# Binder variants against ribosome maturation factor RimP

The target is ribosome maturation factor RimP from Prosthecochloris aestuarii.

Target sequence: MVEDRLISGIEACVASFSREVSTGKESEIFLVDLAVKAAGRSVKIEVLVDSEQGIVISQCAALSRRIRDMIESDDELQEVYGEVFELMVSSPGLGGPIRHVRQYIRHTGRLLSVRYRDDAGSVHDVTGRLIEVDLAEGHEPFLVLEPVRSGRKKNGSLPPSRLKMMLDRIDKAVVQVEF

Starting binder: GIIIEYELEPNWDAMADKVIDKIERSVRERESDLYTIIIHIKERDMAFADLLQERVKERYQHGELRYFWKLNEFMMTVYAGGVQFKIKFPRKPN

All structures and binding changes described here are computed predictions, not experimental observations.

## The pairing strand and its neighbours

If the binder takes the replacements Trp69 to Asp and Val83 to Ile, binding is likely to be poorer. Loop residue Trp69 lies against target Arg68 and Leu87; Asp forms a salt bridge to that arginine and hydrogen-bonds to target Ser64. Position 83 only grazes target Phe179 either way. Lost packing along binder helix 2 may offset the new bonds. The start remains the reference, the best design so far, on which each variant is built.

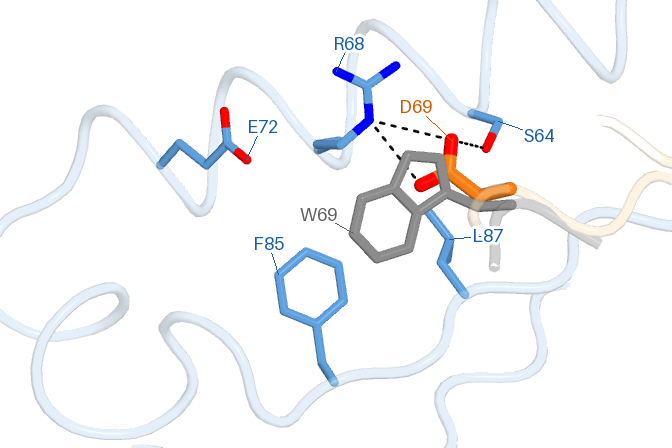
Trp69 to Asp near target Ser64, Arg68 and Leu87, with the old side chain gray, the new one orange and target residues blue. Here and below, any dashes link polar atoms that lie close in one sampled model; the discussion ignores those that don't recur across predictions.

With Gln61 to Met and Glu64 to Gln, both in strand 3, the predicted interaction loses strength against the reference. Met61 trades target Leu94 for Arg110 and gives up a hydrogen bond to the target's Glu178 backbone. Gln64 settles against target Pro92 and Gly93, apparently without making up the difference.

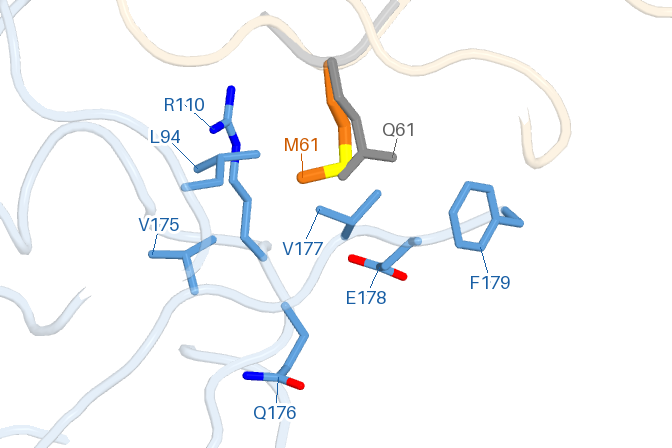
Gln61 to Met among target Leu94, Arg110, Val177 and Glu178.

Put simply, Phe74 to Leu with Gln84 to Ile is predicted to make the binder stick more tightly. In strand 4, Leu74 keeps target Ile57 but releases Ala61, while binder Tyr67 gains target Cys60 and Ala61. The smaller side chain may give the tyrosine room, although Ile84, with no lasting target contact, could also contribute. Both replacements enter the reference.

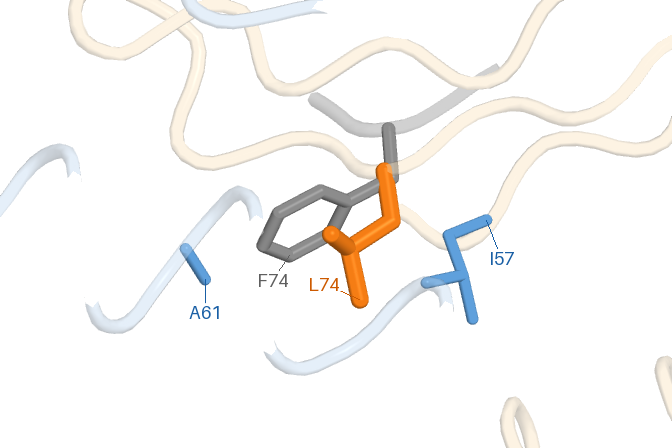
Phe74 to Leu beside target Ile57 and Ala61.

According to the model, Gln61 to Asp with Tyr67 to Met likely diminishes binding greatly. Tyr67, in strand 3, rests on target Cys60, Ala61 and Ser64 and pairs its backbone with target Val89. The binder shifts so that Met67 pairs with target Ser91, displacing binder Leu65, and Asp61 loses the bond to target Glu178. The strand seems to have slipped out of register.

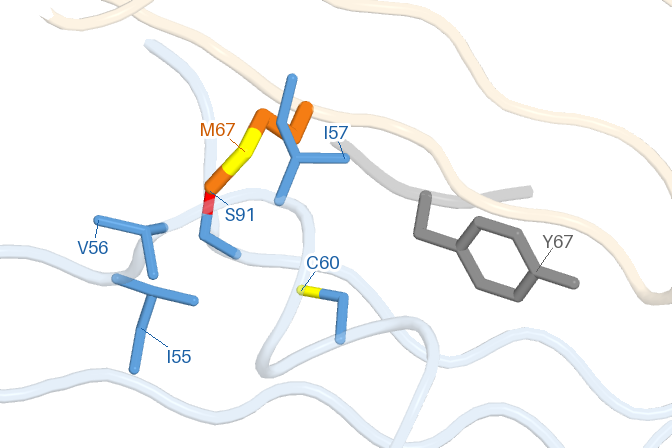
Tyr67 to Met near target Ile55, Ile57 and Ser91, with the old binder laid onto the new pose.

Take Gly63 to Phe with Leu65 to Ile: the prediction is much looser binding than the reference. Phe63 reaches target Leu94 and Val177, and Ile65 keeps the backbone pairing with target Ser91. However, binder Tyr67 leaves target Cys60 and Ala61, and binder Gln61 loses its hydrogen bond. Added bulk and branching may unsettle the rest of strand 3.

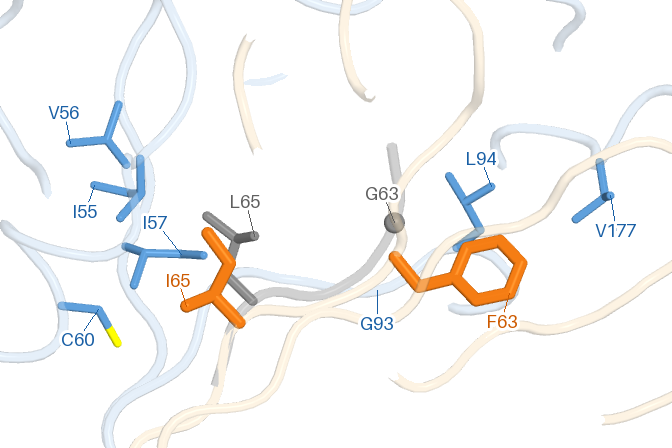
Leu65 to Ile and Gly63 to Phe, with target Ile57, Cys60, Leu94 and Val177.

If Glu64 to Gln and Val83 to Phe are made, binding is expected to be comparable. Gln64 rests on target Ser90, which Glu only brushes, while the larger ring at 83, in strand 5, still scarcely reaches target Phe179. Small gains and losses elsewhere appear to cancel, and the reference stands.

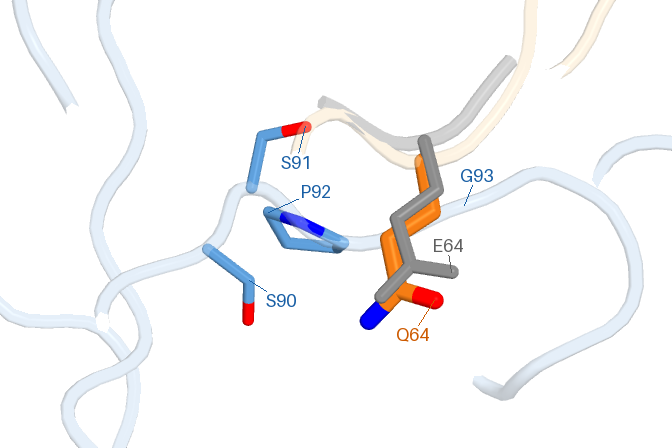
Glu64 to Gln alongside target Ser90, Ser91, Pro92 and Gly93.

The design carrying Gln61 to Met and Phe89 to Ala makes a weaker modelled interaction than the reference. Methionine again cannot supply the hydrogen bond to target Glu178, and alanine removes a strand 5 ring that covers target Ile57. Either could matter, but leaving a hydrophobic side chain less buried is a plausible cost.

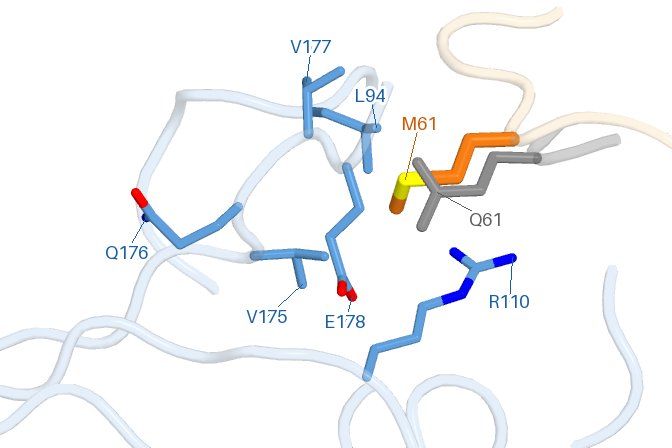
Gln61 to Met near target Arg110, Val177 and Glu178.

In short, Tyr67 to Phe with Gly82 to Trp is predicted to make the binder hold far less tightly. Phe67 lacks only the hydroxyl, yet the pose moves and its backbone partner changes from target Val89 to Ser91. Trp82, in a loop, finds no stable contact. The slip resembles that of Met67, though replacing a flexible glycine could also be responsible.

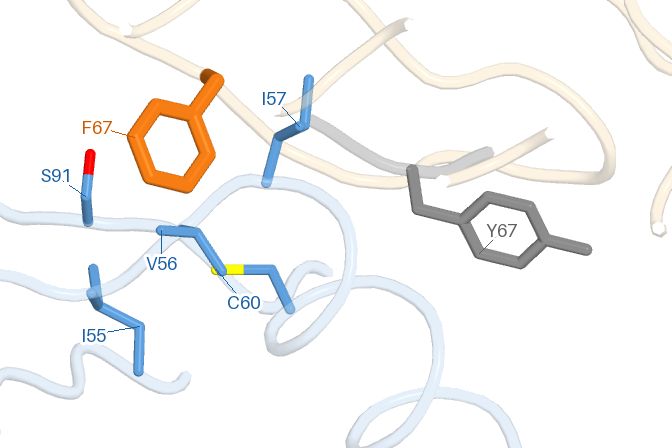
Tyr67 to Phe near target Ile57, Cys60 and Ser91, with the old binder superposed on the new pose.

From what the model says, Arg66 to Met with Trp69 to Asp likely diminishes binding. Arg66 lies across target Met88 and Ser90, whereas Met66 meets target Gly93 in a shifted pose. Asp69 pairs with target Val89 instead of Leu87 and makes no salt bridge. Altered strand register is again a possible cause.

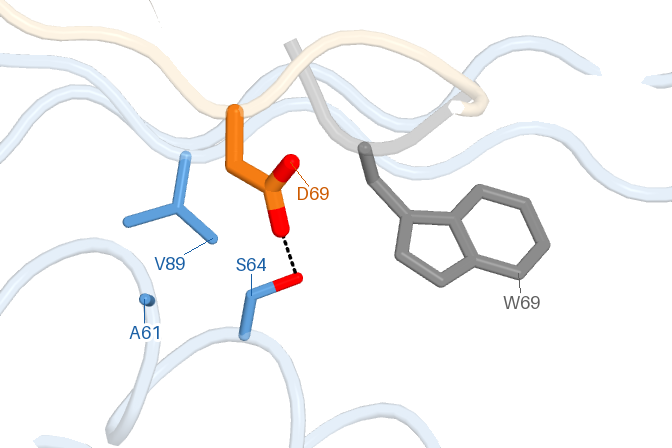
Trp69 to Asp near target Ala61, Ser64 and Val89, with the old binder laid onto the new pose.

## Helix 2, the sheet and the loop at 69

Consider Asp50 to Tyr with Tyr79 to Ile: computed binding is far looser than the reference. Asp50, in helix 2, hydrogen-bonds to the backbone and side chain of target Ser58, a job suited to a small carboxylate at the start of a target helix. Tyr79, in strand 4, covers target Leu94, Val177 and Phe179. The variant cannot be placed reliably, so its contacts offer no explanation.

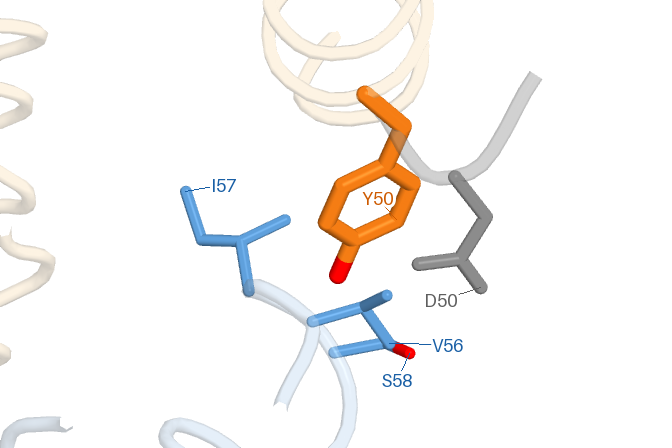
Asp50 to Tyr with target Val56, Ile57 and Ser58.

If Leu65 to Asn and Gly81 to Glu are made, binding is expected to be much poorer. Leu65 nestles against target Ile55 and Ile57, a greasy patch that probably suits a polar amide badly, while loop residue Gly81 just skims target Phe179. The binder docks differently, and neither new residue holds a contact.

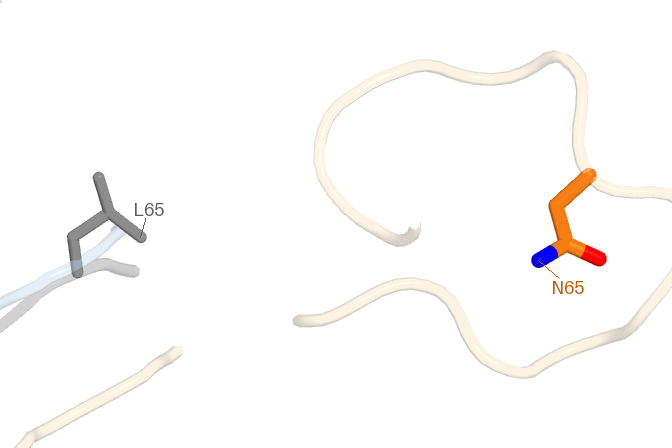
Leu65 to Asn, with the old binder laid onto the new pose and no target residue near enough to draw.

With His62 to Ile and Trp69 to Asp, the predicted interaction gains strength over the reference. Asp69 retains tryptophan's contacts with target Arg68 and Leu87, adding a salt bridge to the former and a hydrogen bond to target Ser64. Position 62 only brushes target Leu94 before and after. Since Asp69 also appears in two poorer designs, its value seems to depend on the accompanying replacements. Both changes are carried forward.

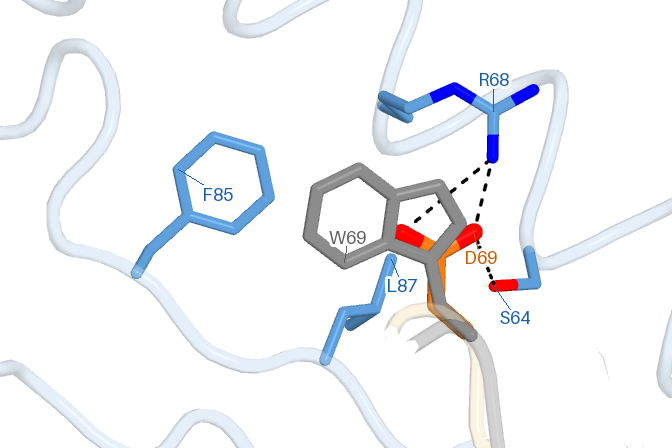
Trp69 to Asp among target Ser64, Arg68, Phe85 and Leu87.

Put plainly, Gly63 to Tyr with Asp69 to His is predicted to loosen the binder's grip sharply. His69 keeps the backbone pairing but loses the salt bridge and the bond to target Ser64. Tyr63 engages target Leu94 as binder Gln61 and Tyr79 lose it, so the new ring may merely displace existing contacts.

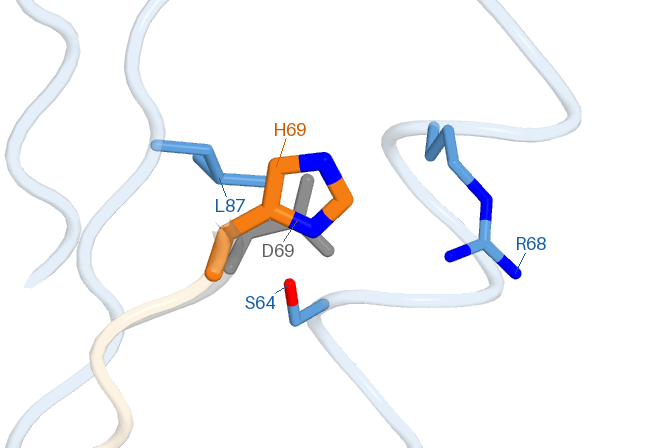
Asp69 to His beside target Ser64, Arg68 and Leu87.

By the model's account, Gln53 to Trp with Ile62 to Leu likely weakens binding a great deal. Binder Gln53, in helix 2, hydrogen-bonds to the backbones of target Ile55 and Ile57. Tryptophan keeps only the Ile55 bond, perhaps because its ring can donate a hydrogen bond but cannot accept one as an amide does. Leu62 gains a backbone bond to target Leu94, apparently too little to compensate.

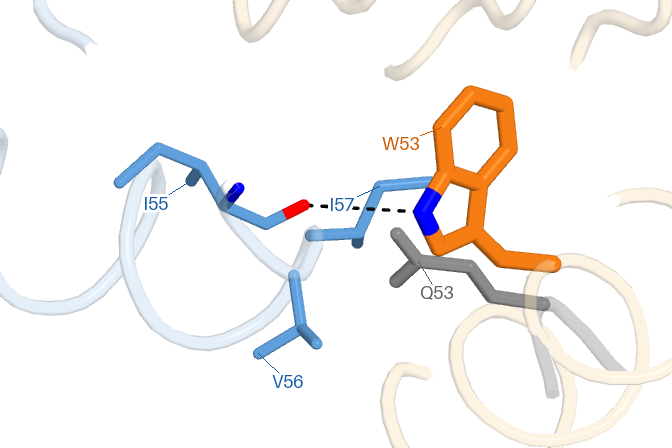
Gln53 to Trp against target Ile55, Val56 and Ile57.

## The flanks of the paired strands

For Arg66 to Ile with Tyr79 to Leu, modelled binding is probably indistinguishable from the reference. Ile66 keeps target Met88 and adds Ser90, suggesting that a charge is dispensable here. Leu79 retains target Val177 but no longer reaches Leu94 or Phe179. The effects may be small or may cancel, and neither replacement is kept.

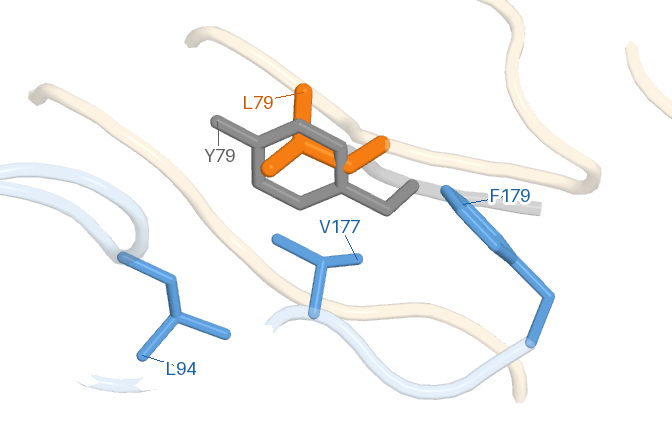
Tyr79 to Leu facing target Leu94, Val177 and Phe179.

If Gln61 to Thr and Asp69 to Glu are made, binding is expected to be better. Glu69 keeps the salt bridge to target Arg68 but drops the Ser64 bond, and Thr61 gives up the bond to target Glu178. Elsewhere, binder Lys57 gains a hydrogen bond to the backbone of the target's Gln53, and binder Arg66 regains target Ser90. Contacts at the replaced positions do not explain the gain. This design becomes the reference.

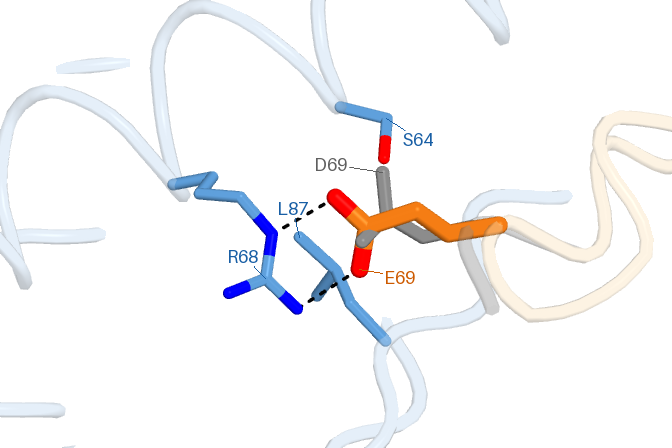
Asp69 to Glu near target Ser64, Arg68 and Leu87.

The design with Leu34 to Glu and Glu69 to Asp keeps about the predicted strength of the reference. Position 34, in strand 2, has no persistent target contact in either form. Asp69 recovers the bond to target Ser64 and still pairs with target Arg68, suggesting that either acid serves. The reference is unchanged.

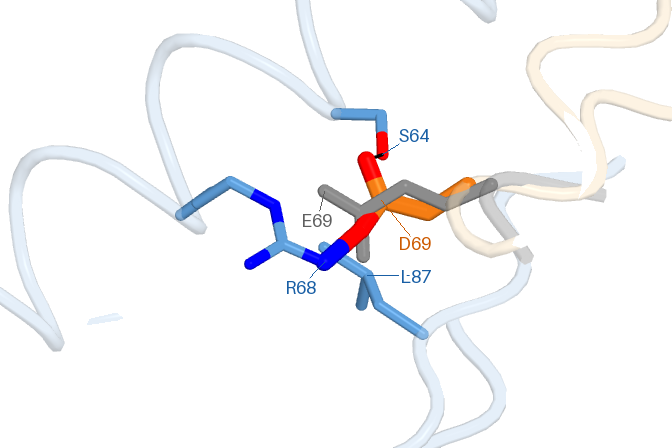
Glu69 to Asp with target Ser64, Arg68 and Leu87.

Simply put, Phe68 to Asp with Val83 to Ile is predicted to leave the binder sticking much as before. Asp68 largely withdraws from target Met88, on which the phenyl ring lies, and Ile83 loses a glancing contact with target Phe179. Both contacts look peripheral, and neither replacement is adopted.

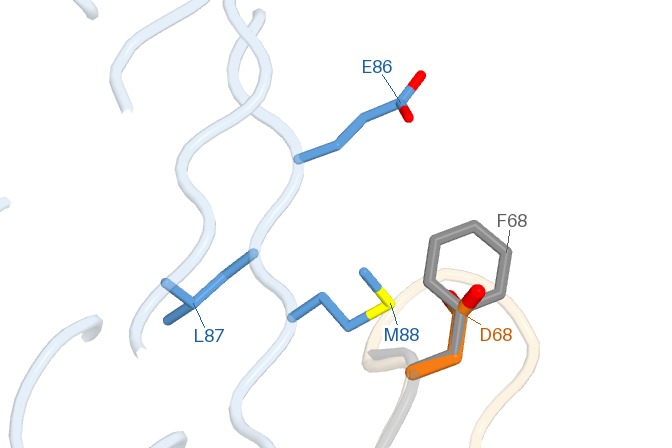
Phe68 to Asp beside target Glu86, Leu87 and Met88.

## The interface as a whole

The best design carries Gln61 to Thr, His62 to Ile, Trp69 to Glu, Phe74 to Leu and Gln84 to Ile. It ranks far above the start in predicted binding, and its interface is modelled with confidence.

Final binder: GIIIEYELEPNWDAMADKVIDKIERSVRERESDLYTIIIHIKERDMAFADLLQERVKERYTIGELRYFEKLNELMMTVYAGGVIFKIKFPRKPN

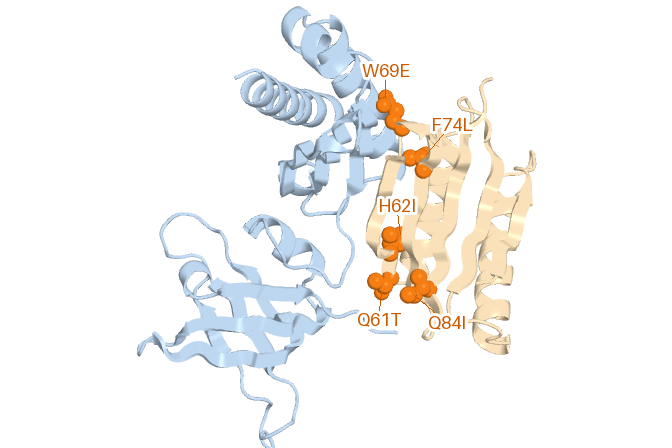
The final complex, with the target pale blue, the binder pale orange and side chains that differ from the start as orange spheres.

The predictions favor a binder that extends the target's sheet in one register, with binder positions 65, 67 and 69 pairing with target Ser91, Val89 and Leu87. They favor leucine at 65 against target Ile55 and Ile57, tyrosine at 67 against the target helix and, in a suitable background, an acid at 69 facing target Arg68. Hydrophobic binder residues Leu74, Met76 and Phe89 help enclose target Ile57. On binder helix 2, Asp50 and Gln53 supply polar groups for the target backbone between Ile55 and Ser58.

Binder positions 34, 64, 68 and 83 appear more tolerant, and 66 and 79 accept isoleucine and leucine together. Because replacements come in pairs, individual roles remain inferences. With that caveat, the predictions favor avoiding aromatic rings at binder positions 50, 53 and 63, polar or beta-branched residues at 65, truncation of Phe89, and any loss of Tyr67 or other change that lets the paired strand slip.